# Designing a minibinder for a Paenibacillus rhamnosidase domain

A tryptophan on a helix marks this site, with aromatic and aliphatic neighbours around it and the edge of a β-sheet nearby. The target is an alpha-L-rhamnosidase C-terminal domain-containing protein from an unclassified Paenibacillus, possibly just one domain of it. All structures and binding changes here are computed predictions, not observations.

Target sequence: MNSFNHYAYGAIGEWLYRYVAGIRSDEHQPGFHVVHIEPQPGPGLDWVEASMETMYGQVTSSWHRLADNEMEIRVHFPANTKGTVRLPGAGTQIVLEHGEPLDQVSEVQGIRSIKNDVQITLGSGSYQFTYKYSTTKKERNVQEPTLTESV

Starting binder: MEEVLKKMFVLMKKIEEYADKDPEEYDKAWRELVKLMKILQRYMKKHGIKLPGYKIRFGSKDDPDDQ

Structure prediction before any mutation:
């Protein structure tokens, strides 16, 4: 049995969690009290589903490419947690949360654009976002000034 | 399998390095990585290999073009 292979399986798994499903703890408040979810849908993948047990409960991130270039992103922030979801390629698109326009969802605490993406600030709960994703030609934009999460 | 895994690490690093610098190389690295992810997935299923503590699944239902 190859010791490199044992190491590699774990490292690849960690990368899939942190990069592809995008589940990350806040840099300044580690331990998943503040959670950031930044899925990275790669060419050739149609879906990813990930869950992680934390001291606060289960954090989930899943994304699915649907028909007609629609993206569905489902996330769960357990009780007593908060954070953000970054929706790849949603920059100029109408985003729905459980079928409602994003600007009509009272649970949304903030919305900002980052390159071609939309970052949404949220409290605990389960959320389902859908939007039409489009070209990635604007991925080269300089990162916009960051809104500070002070809560 | 060792060669597949080593190639995957190279591609993972390229993906992160080129994400905001070279969209053509980013897309190319992703497409190749997905092919290797499918190979790894089939190998792990065939040999009963599980990643303890990880509950992550992925797939491609319709992928006639290696995207």
């Amino acid at each position: 049995m190859n010791s490199f292979n044992h190491y590699a399986y774990g490292a690849i798994g960690e990368w899939l969690y942190r990069y592809v499903a995008g589940i990350r703890s806040d840099e300044h408040q580690p331990g998943f009290h503040v959670v950031h979810i930044e899925p990275q849908p790669g060419p050739g993948l149609d879906w990813v589903e990930a869950s992680m047990e934390t001291m606060y409960g289960q954090v989930t991130s899943s994304w699915h490419r649907l028909a007609d270039n629609e993206m569905e992103i489902r996330v769960h922030f357990p009780a007593n947690t908060k954070g953000t979801v970054r929706l790849p390629g949603a920059g100029t698109q109408i985003v729905l949360e459980h079928g409602e326009p994003l600007d009509q969802v009272s649970e949304v605490q903030g919305i900002r654009s980052i390159k071609n993406d939309v970052q949404i600030t949220l409290g605990s709960g389960s959320y389902q976002f859908t939007y039409k994703y489009s070209t990635t030609k604007k991925e080269r934009n300089v990162q916009e000034p960051t809104l500070t999460e002070s809560v | 399998m060792e060669e597949v895994l080593k190639k995957m690490f190279v591609l993972m690093k390229k993906i992160e390095e080129y994400a905001d610098k070279d969209p053509e190389e980013y897309d190319k690295a992703w497409r190749e990585l997905v092919k290797l992810m499918k190979i790894l997935q089939r190998y792990m299923k065939k040999h009963g290999i599980k990643l303890p503590g990880y509950k992550i699944r992925f797939g491609s239902k319709d992928d006639p073009d290696d995207q």

The 67-residue binder lays two helices against the target and pairs a strand with its sheet. Every mutation is in the binder, and each variant is compared with the working design, the best so far.

1. Q: Binder E2, on the first helix, touches target F4, and loop residue D20 forms a salt bridge with target K115. How do E2I and D20Q look for binding?
A: Unremarkable, with predicted binding about unchanged, so neither is kept. Isoleucine still meets F4, while glutamine finds no lasting partner. The salt bridge appears dispensable.

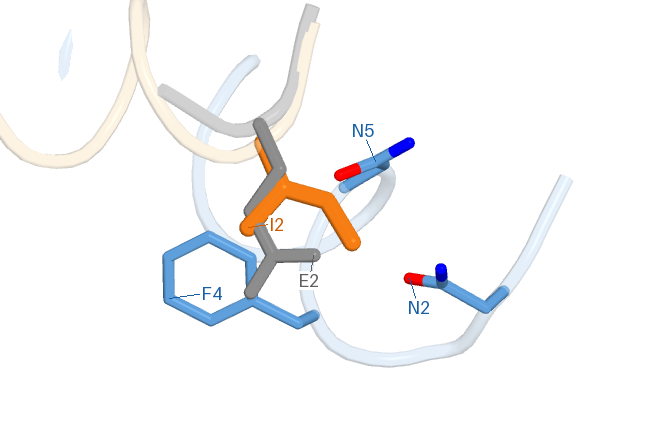
E2I beside target N2, F4 and N5, with the old side chain gray, the new one orange and target residues blue. The close-ups each come from a single predicted structure, whose polar contacts are dashed; the description keeps to bonds found in a majority of the models.

2. Q: Binder M37, on the second helix, contacts target L16 and L45; strand residue F58 contacts target L45 and V48. Does the M37I/F58K variant improve binding?
A: No, it is a predicted regression and is dropped. Both new side chains only graze the target. Lost hydrophobic packing, with a charge brought near nonpolar residues, probably explains it.

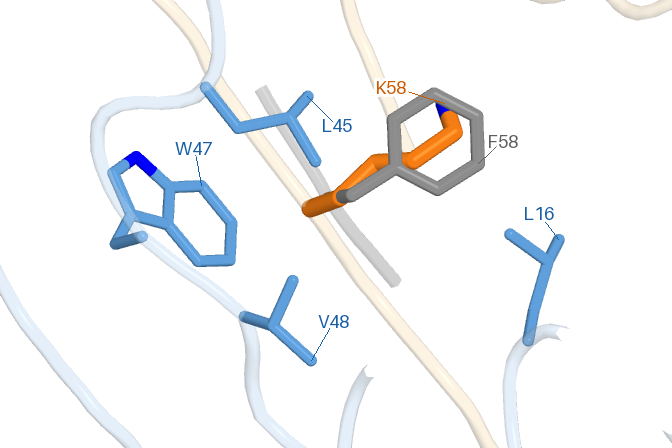
F58K with target L16, L45, W47 and V48.

3. Q: In the loops flanking the binder's strand, L51 touches target Y9 and S60 brushes target G44 through W47. Is the effect of L51Y and S60N on affinity positive, negative or null?
A: Positive in the prediction, and both enter the working design. Tyrosine reaches target G13 and L16. Asparagine hydrogen-bonds to target D46 and the G44 backbone, plausibly securing the strand's end, though either mutation could be responsible.

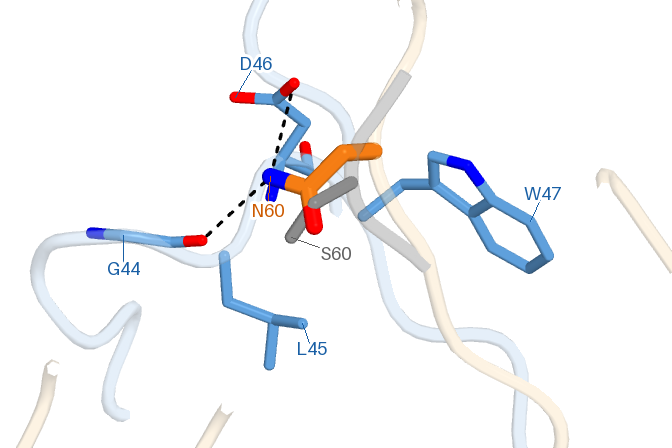
S60N with target G44, L45, D46 and W47.

4. Q: Binder F9, on the first helix, rests against target F4, A8, A11 and I12, while N60 bonds to target G44 and D46. How does binding fare with F9I and N60D?
A: Poorly; predicted binding deteriorates, and both are discarded. Isoleucine keeps those contacts except A11. Aspartate loses the hydrogen bonds and puts a negative charge beside target D46, making repulsion a likely contributor.

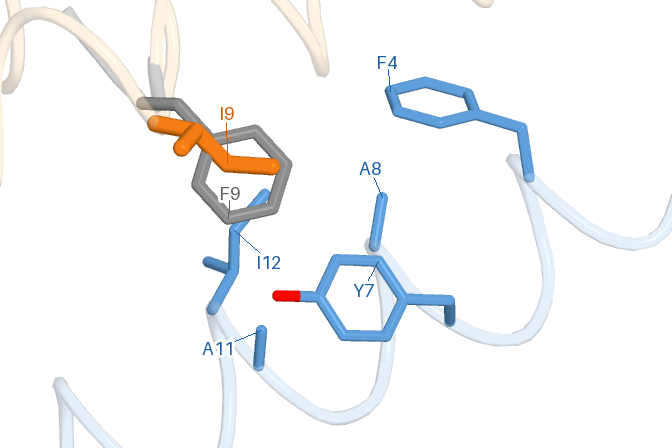
F9I with target F4, Y7, A8, A11 and I12.

5. Q: Binder F9 still covers that patch, and L40, on the second helix, touches target Y9 and I12. Do F9L and L40Y represent an improvement?
A: Yes, a predicted improvement, and both are carried forward. Leucine touches only target F4. Tyrosine retains the L40 contacts and hydrogen-bonds to the target's Y9 backbone, while binder Y43 and M44 also settle against Y9. A closer fit around that ring may explain the gain, though neither mutation is tested alone.

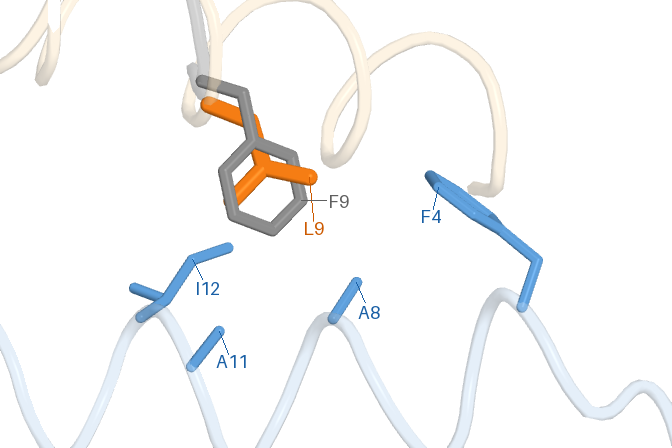
F9L with target F4, A8, A11 and I12.

6. Q: On the binder's second helix, P23 has no stable target contact and Y43 touches target Y9. What effect do P23T and Y43F have on affinity?
A: Essentially null, as modelled, so the working design stands. Threonine also lacks a partner, and phenylalanine keeps the Y9 contact, suggesting that the hydroxyl adds little.

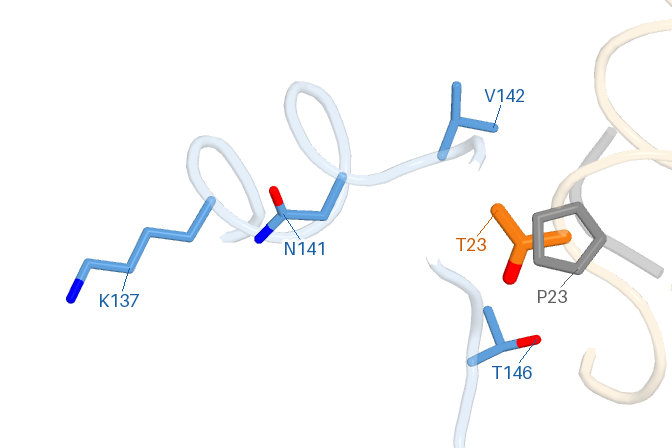
P23T with target K137, N141, V142 and T146.

7. Q: Binder I15, on the first helix, contacts target W15 and Y19; strand residue G59 makes backbone hydrogen bonds with target D46 and W47. How do I15L and G59E look?
A: Very poor; predicted binding deteriorates sharply, and both are dropped. Leucine loses Y19. Glutamate keeps the backbone pairing and adds packing and a hydrogen bond with W47, but binder N60 loses its bond to D46. A side chain here may unsettle the strand's end.

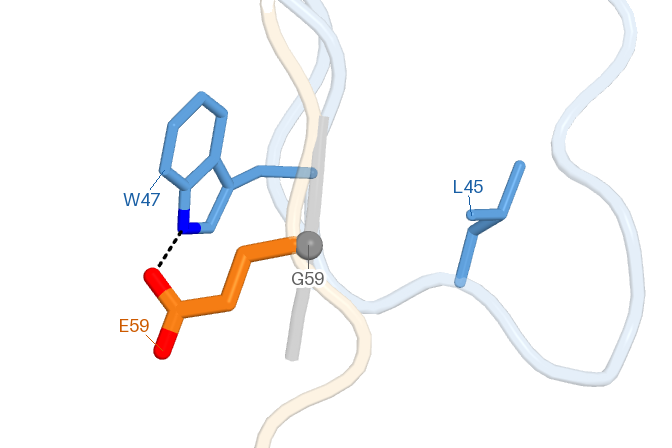
G59E with target L45 and W47.

8. Q: Binder K6, on the first helix, touches target F4, while E24, on the second, has no regular partner. Does the K6N/E24R variant bind better?
A: No; predicted binding is neither better nor worse, and it is set aside. Asparagine still meets F4, and arginine only skims target E144, probably too loosely for the opposite charges to help.

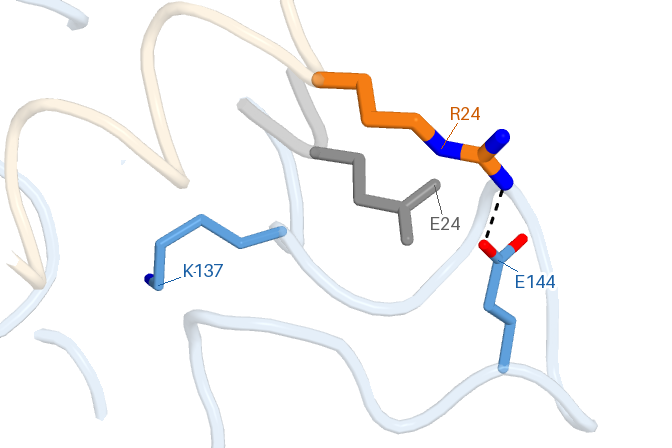
E24R with target K137 and E144.

9. Q: Binder I15 lies against target W15 and Y19, and the terminal Q67 makes no lasting contact. Are I15Y and Q67W positive, negative or null for affinity?
A: Negative in the model, so neither stays. Tryptophan finds no partner. Tyrosine keeps both contacts and bonds to target Q40, but binder E16 loses its hydrogen bond to W15. The larger ring may disturb its neighbours.

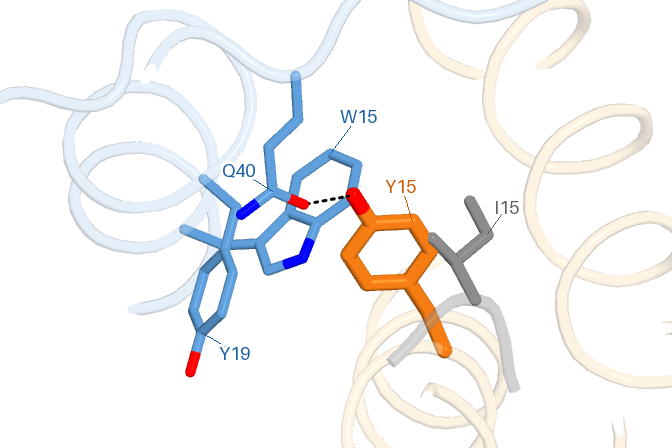
I15Y with target W15, Y19 and Q40.

10. Q: In the working design, E2 bonds to target N2 and touches F4, while first-helix L5 contacts target N5, A8, Y9 and I12. How do E2Q and L5Y look for binding?
A: Unremarkable, with little predicted change; neither is adopted. Glutamine loses the N2 bond. Tyrosine adds target F4, but binder Y40 loses its backbone partner, so gains and losses may cancel.

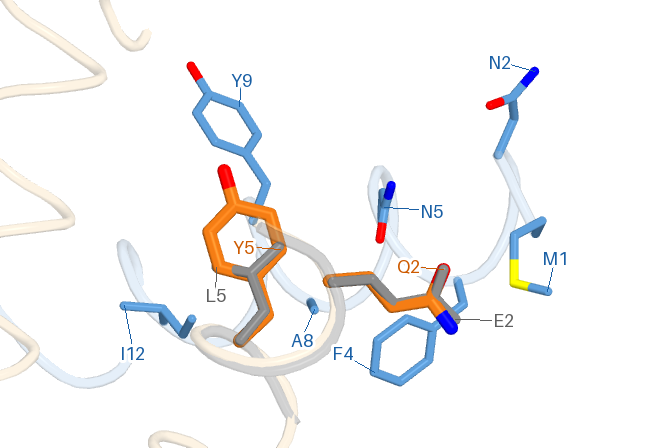
L5Y and E2Q with target N2, F4, N5, A8, Y9 and I12.

11. Q: Binder Y43 touches target Y9, and F58 now sits against target L16, L45 and V48. Are Y43H and F58Y an improvement?
A: No; expected binding is about the same, and the working design remains. Histidine adds a hydrogen bond to Y9, and tyrosine preserves the F58 contacts. Both positions seem to accept a more polar ring.

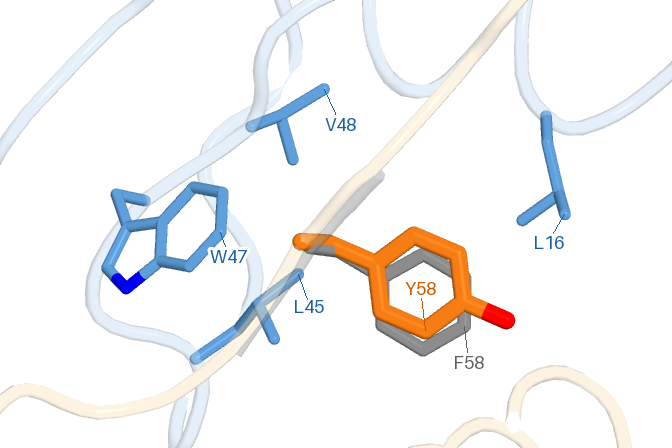
F58Y with target L16, L45, W47 and V48.

12. Q: Binder E24 has no steady partner, and G59 pairs with the backbone of target D46 and W47. Which way do E24A and G59A move affinity?
A: The predicted effect is strongly negative, and both are rejected. A24 stays out of contact. A59 keeps the pairing and presses on W47, and binder N60 again loses its D46 bond. With two replacements accompanying large losses, even a methyl group seems too much at position 59.

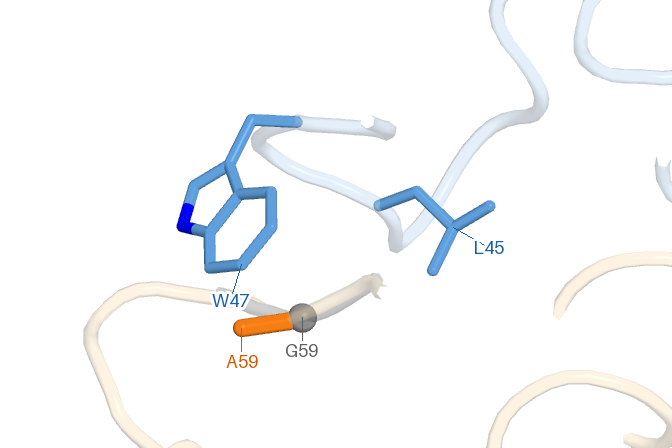
G59A with target L45 and W47.

13. Q: Binder M12, on the first helix, contacts target I12 and W15; Y40 touches target Y9 and I12 and bonds to the Y9 backbone. How do M12W and Y40W look?
A: Poor; computed binding deteriorates, so neither is kept. W12 trades I12 for target Y19 and Q40. W40 keeps its bond and adds target G13 and L16, but binder L5 loses N5 and Y9. The bulky rings may displace the first helix.

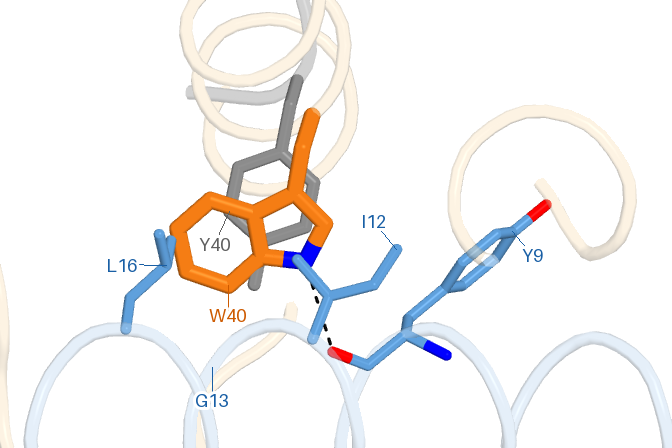
Y40W with target Y9, I12, G13 and L16.

14. Q: Binder L5 contacts target N5, A8, Y9 and I12, and second-helix R31 touches target P43. Does the L5M/R31F variant improve binding?
A: No; predicted binding holds level, and it is not carried forward. Methionine reproduces the leucine's contacts. Phenylalanine adds target G44, but binder M37 loses target L16 and L45, perhaps offsetting any benefit.

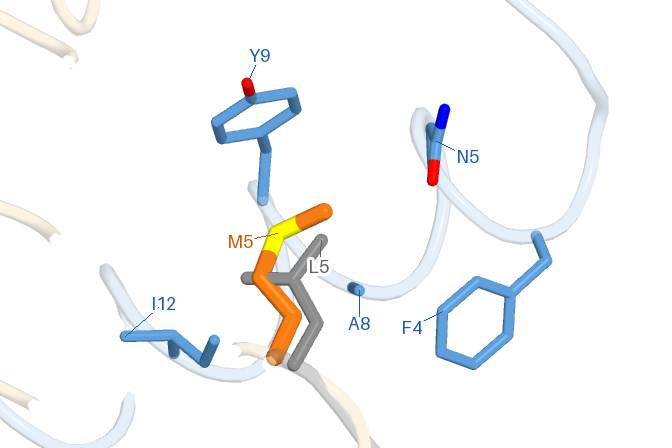
L5M with target F4, N5, A8, Y9 and I12.

15. Q: Binder W30, on the second helix, spans target W15, V20, G42 and P43, and the backbone of loop residue K61 bonds to target D46. Is the effect of W30F and K61Y positive, negative or null?
A: Null in the prediction, so both are left behind. Phenylalanine trades W15 and V20 for target L45. Tyrosine adds packing with target D46 and W47 and bonds to target H64 and the R65 backbone. The contacts do not explain why these additions bring no gain.

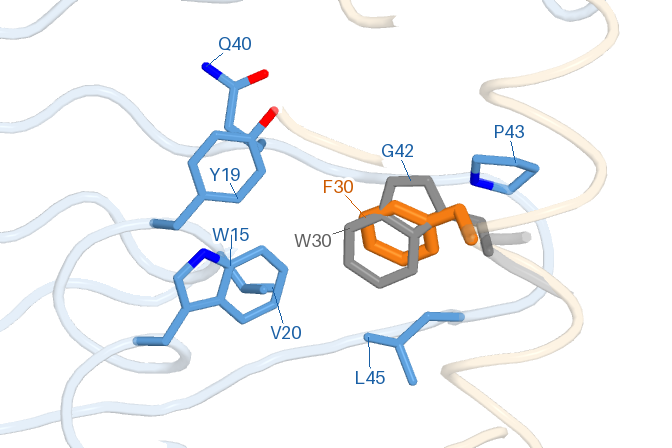
W30F with target W15, V20, G42, P43 and L45.

16. Q: Binder Y51 now touches target Y9 and G10 and bonds to the H6 backbone; F58 contacts target L16, L45 and V48. How do Y51G and F58I look for binding?
A: Unremarkable, with modelled binding about unchanged; neither is taken up. Glycine loses contact, while isoleucine keeps L45 and V48. The Y51 ring seems dispensable, and an aliphatic side chain appears adequate at 58.

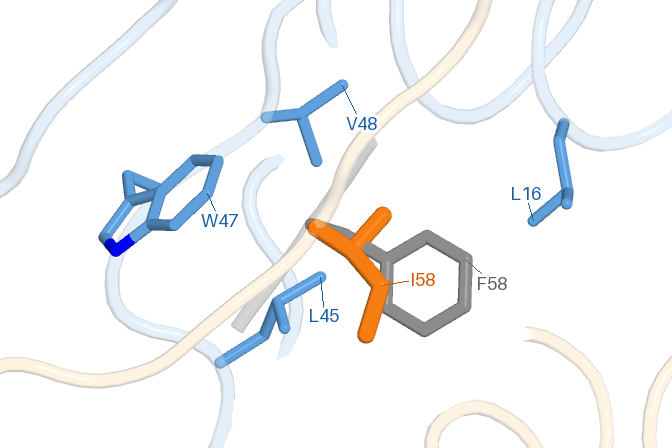
F58I with target L16, L45, W47 and V48.

17. Q: Binder L5 lies against target N5, A8, Y9 and I12, and M12 against target I12 and W15. Do L5M and M12W together improve binding?
A: No, this is a predicted regression and is discarded. Methionine loses N5, tryptophan touches only W15, and binder I15 and E16 lose their hold on W15. Since L5M was tolerated in variant 14, crowding by the tryptophan is the likelier cause.

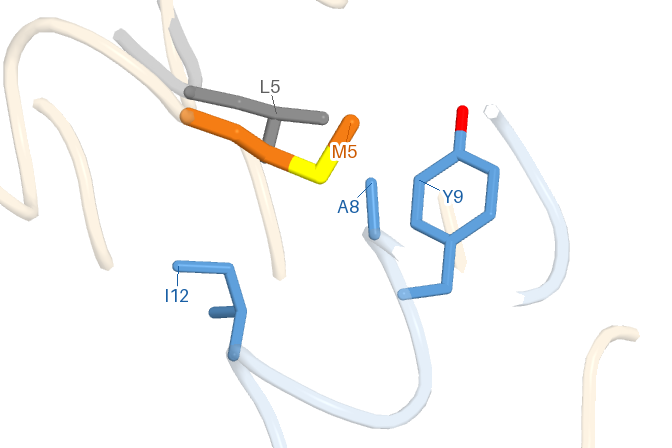
L5M with target A8, Y9 and I12, with the old binder laid onto the new pose.

18. Q: Binder W30 contacts target W15, V20, G42 and P43, and Y51 meets target H6, Y9 and G10. What do W30Y and Y51E do to affinity?
A: The computed effect is null, and the working design stays. Y30 leaves W15 and V20 for the target's loop, bonding to the Q40 and G42 backbone, which may compensate. Glutamate only brushes Y9 and G10, again suggesting that position 51 is permissive.

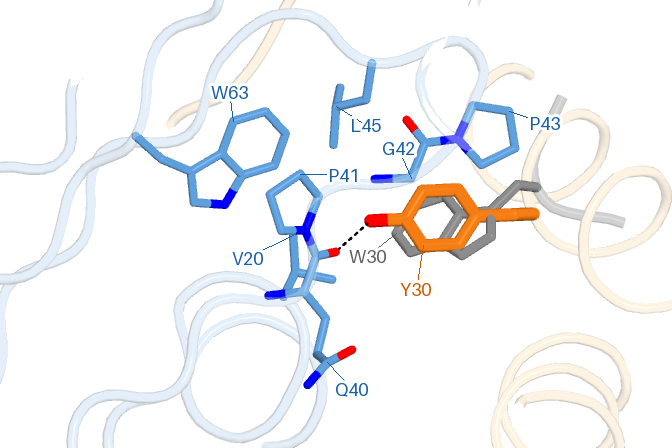
W30Y with target V20, Q40, P41, G42, P43 and L45.

19. Q: Binder E2 bonds to target N2 and touches F4, and D20 pairs with target K115. How do E2T and D20N look for binding?
A: Unremarkable; predicted binding scarcely changes, and neither is kept. Threonine retains F4 and bonds to target N5 instead. Asparagine gives up the salt bridge, which again seems to matter little.

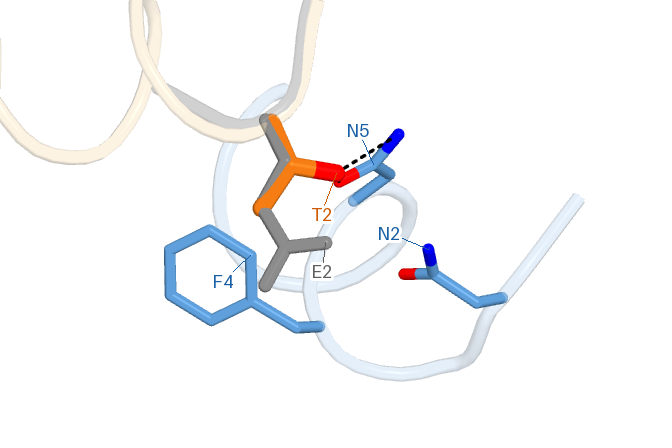
E2T with target N2, F4 and N5.

The best design overall is variant 5, carrying F9L, L40Y, L51Y and S60N. It is predicted to bind better than the starting design, with a confidently modelled interface.

Final sequence: MEEVLKKMLVLMKKIEEYADKDPEEYDKAWRELVKLMKIYQRYMKKHGIKYPGYKIRFGNKDDPDDQ

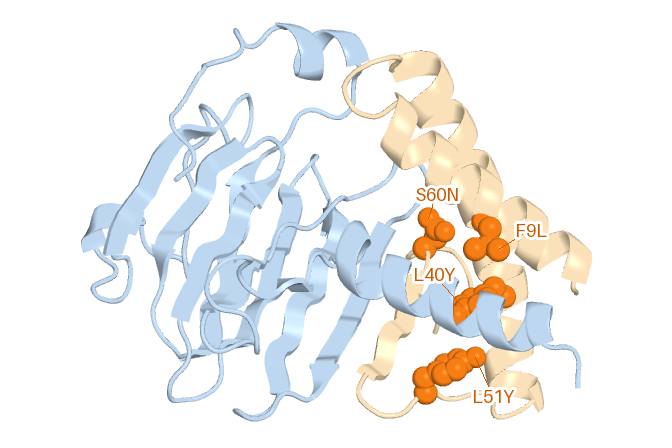
The final complex, with the target pale blue, the binder pale orange and side chains that differ from the start as orange spheres.

What does this target want? The predictions favor a binder strand, residues 55 to 59, paired with the target's sheet edge. They favor glycine at 59 beside target W47, a neutral hydrogen-bonding residue such as asparagine at 60, and phenylalanine, tyrosine or isoleucine at 58 against target L45 and V48.

On the binder's helices, they favor moderately sized hydrophobic residues: leucine at 5 and 9, M12 and I15 against target W15, and M37 against target L16 and L45. Tyrosine suits 40, beside target Y9, and an aromatic ring suits 30, beside target P43. Binder positions 2, 6, 20 and 51 appear tolerant.

Because mutations came in pairs, individual blame remains an inference. The predictions argue most strongly against any side chain at 59, and also against tryptophan at 12, replacing I15, lysine at 58 and a negative charge at 60. Extra contacts alone do not reliably improve predicted binding.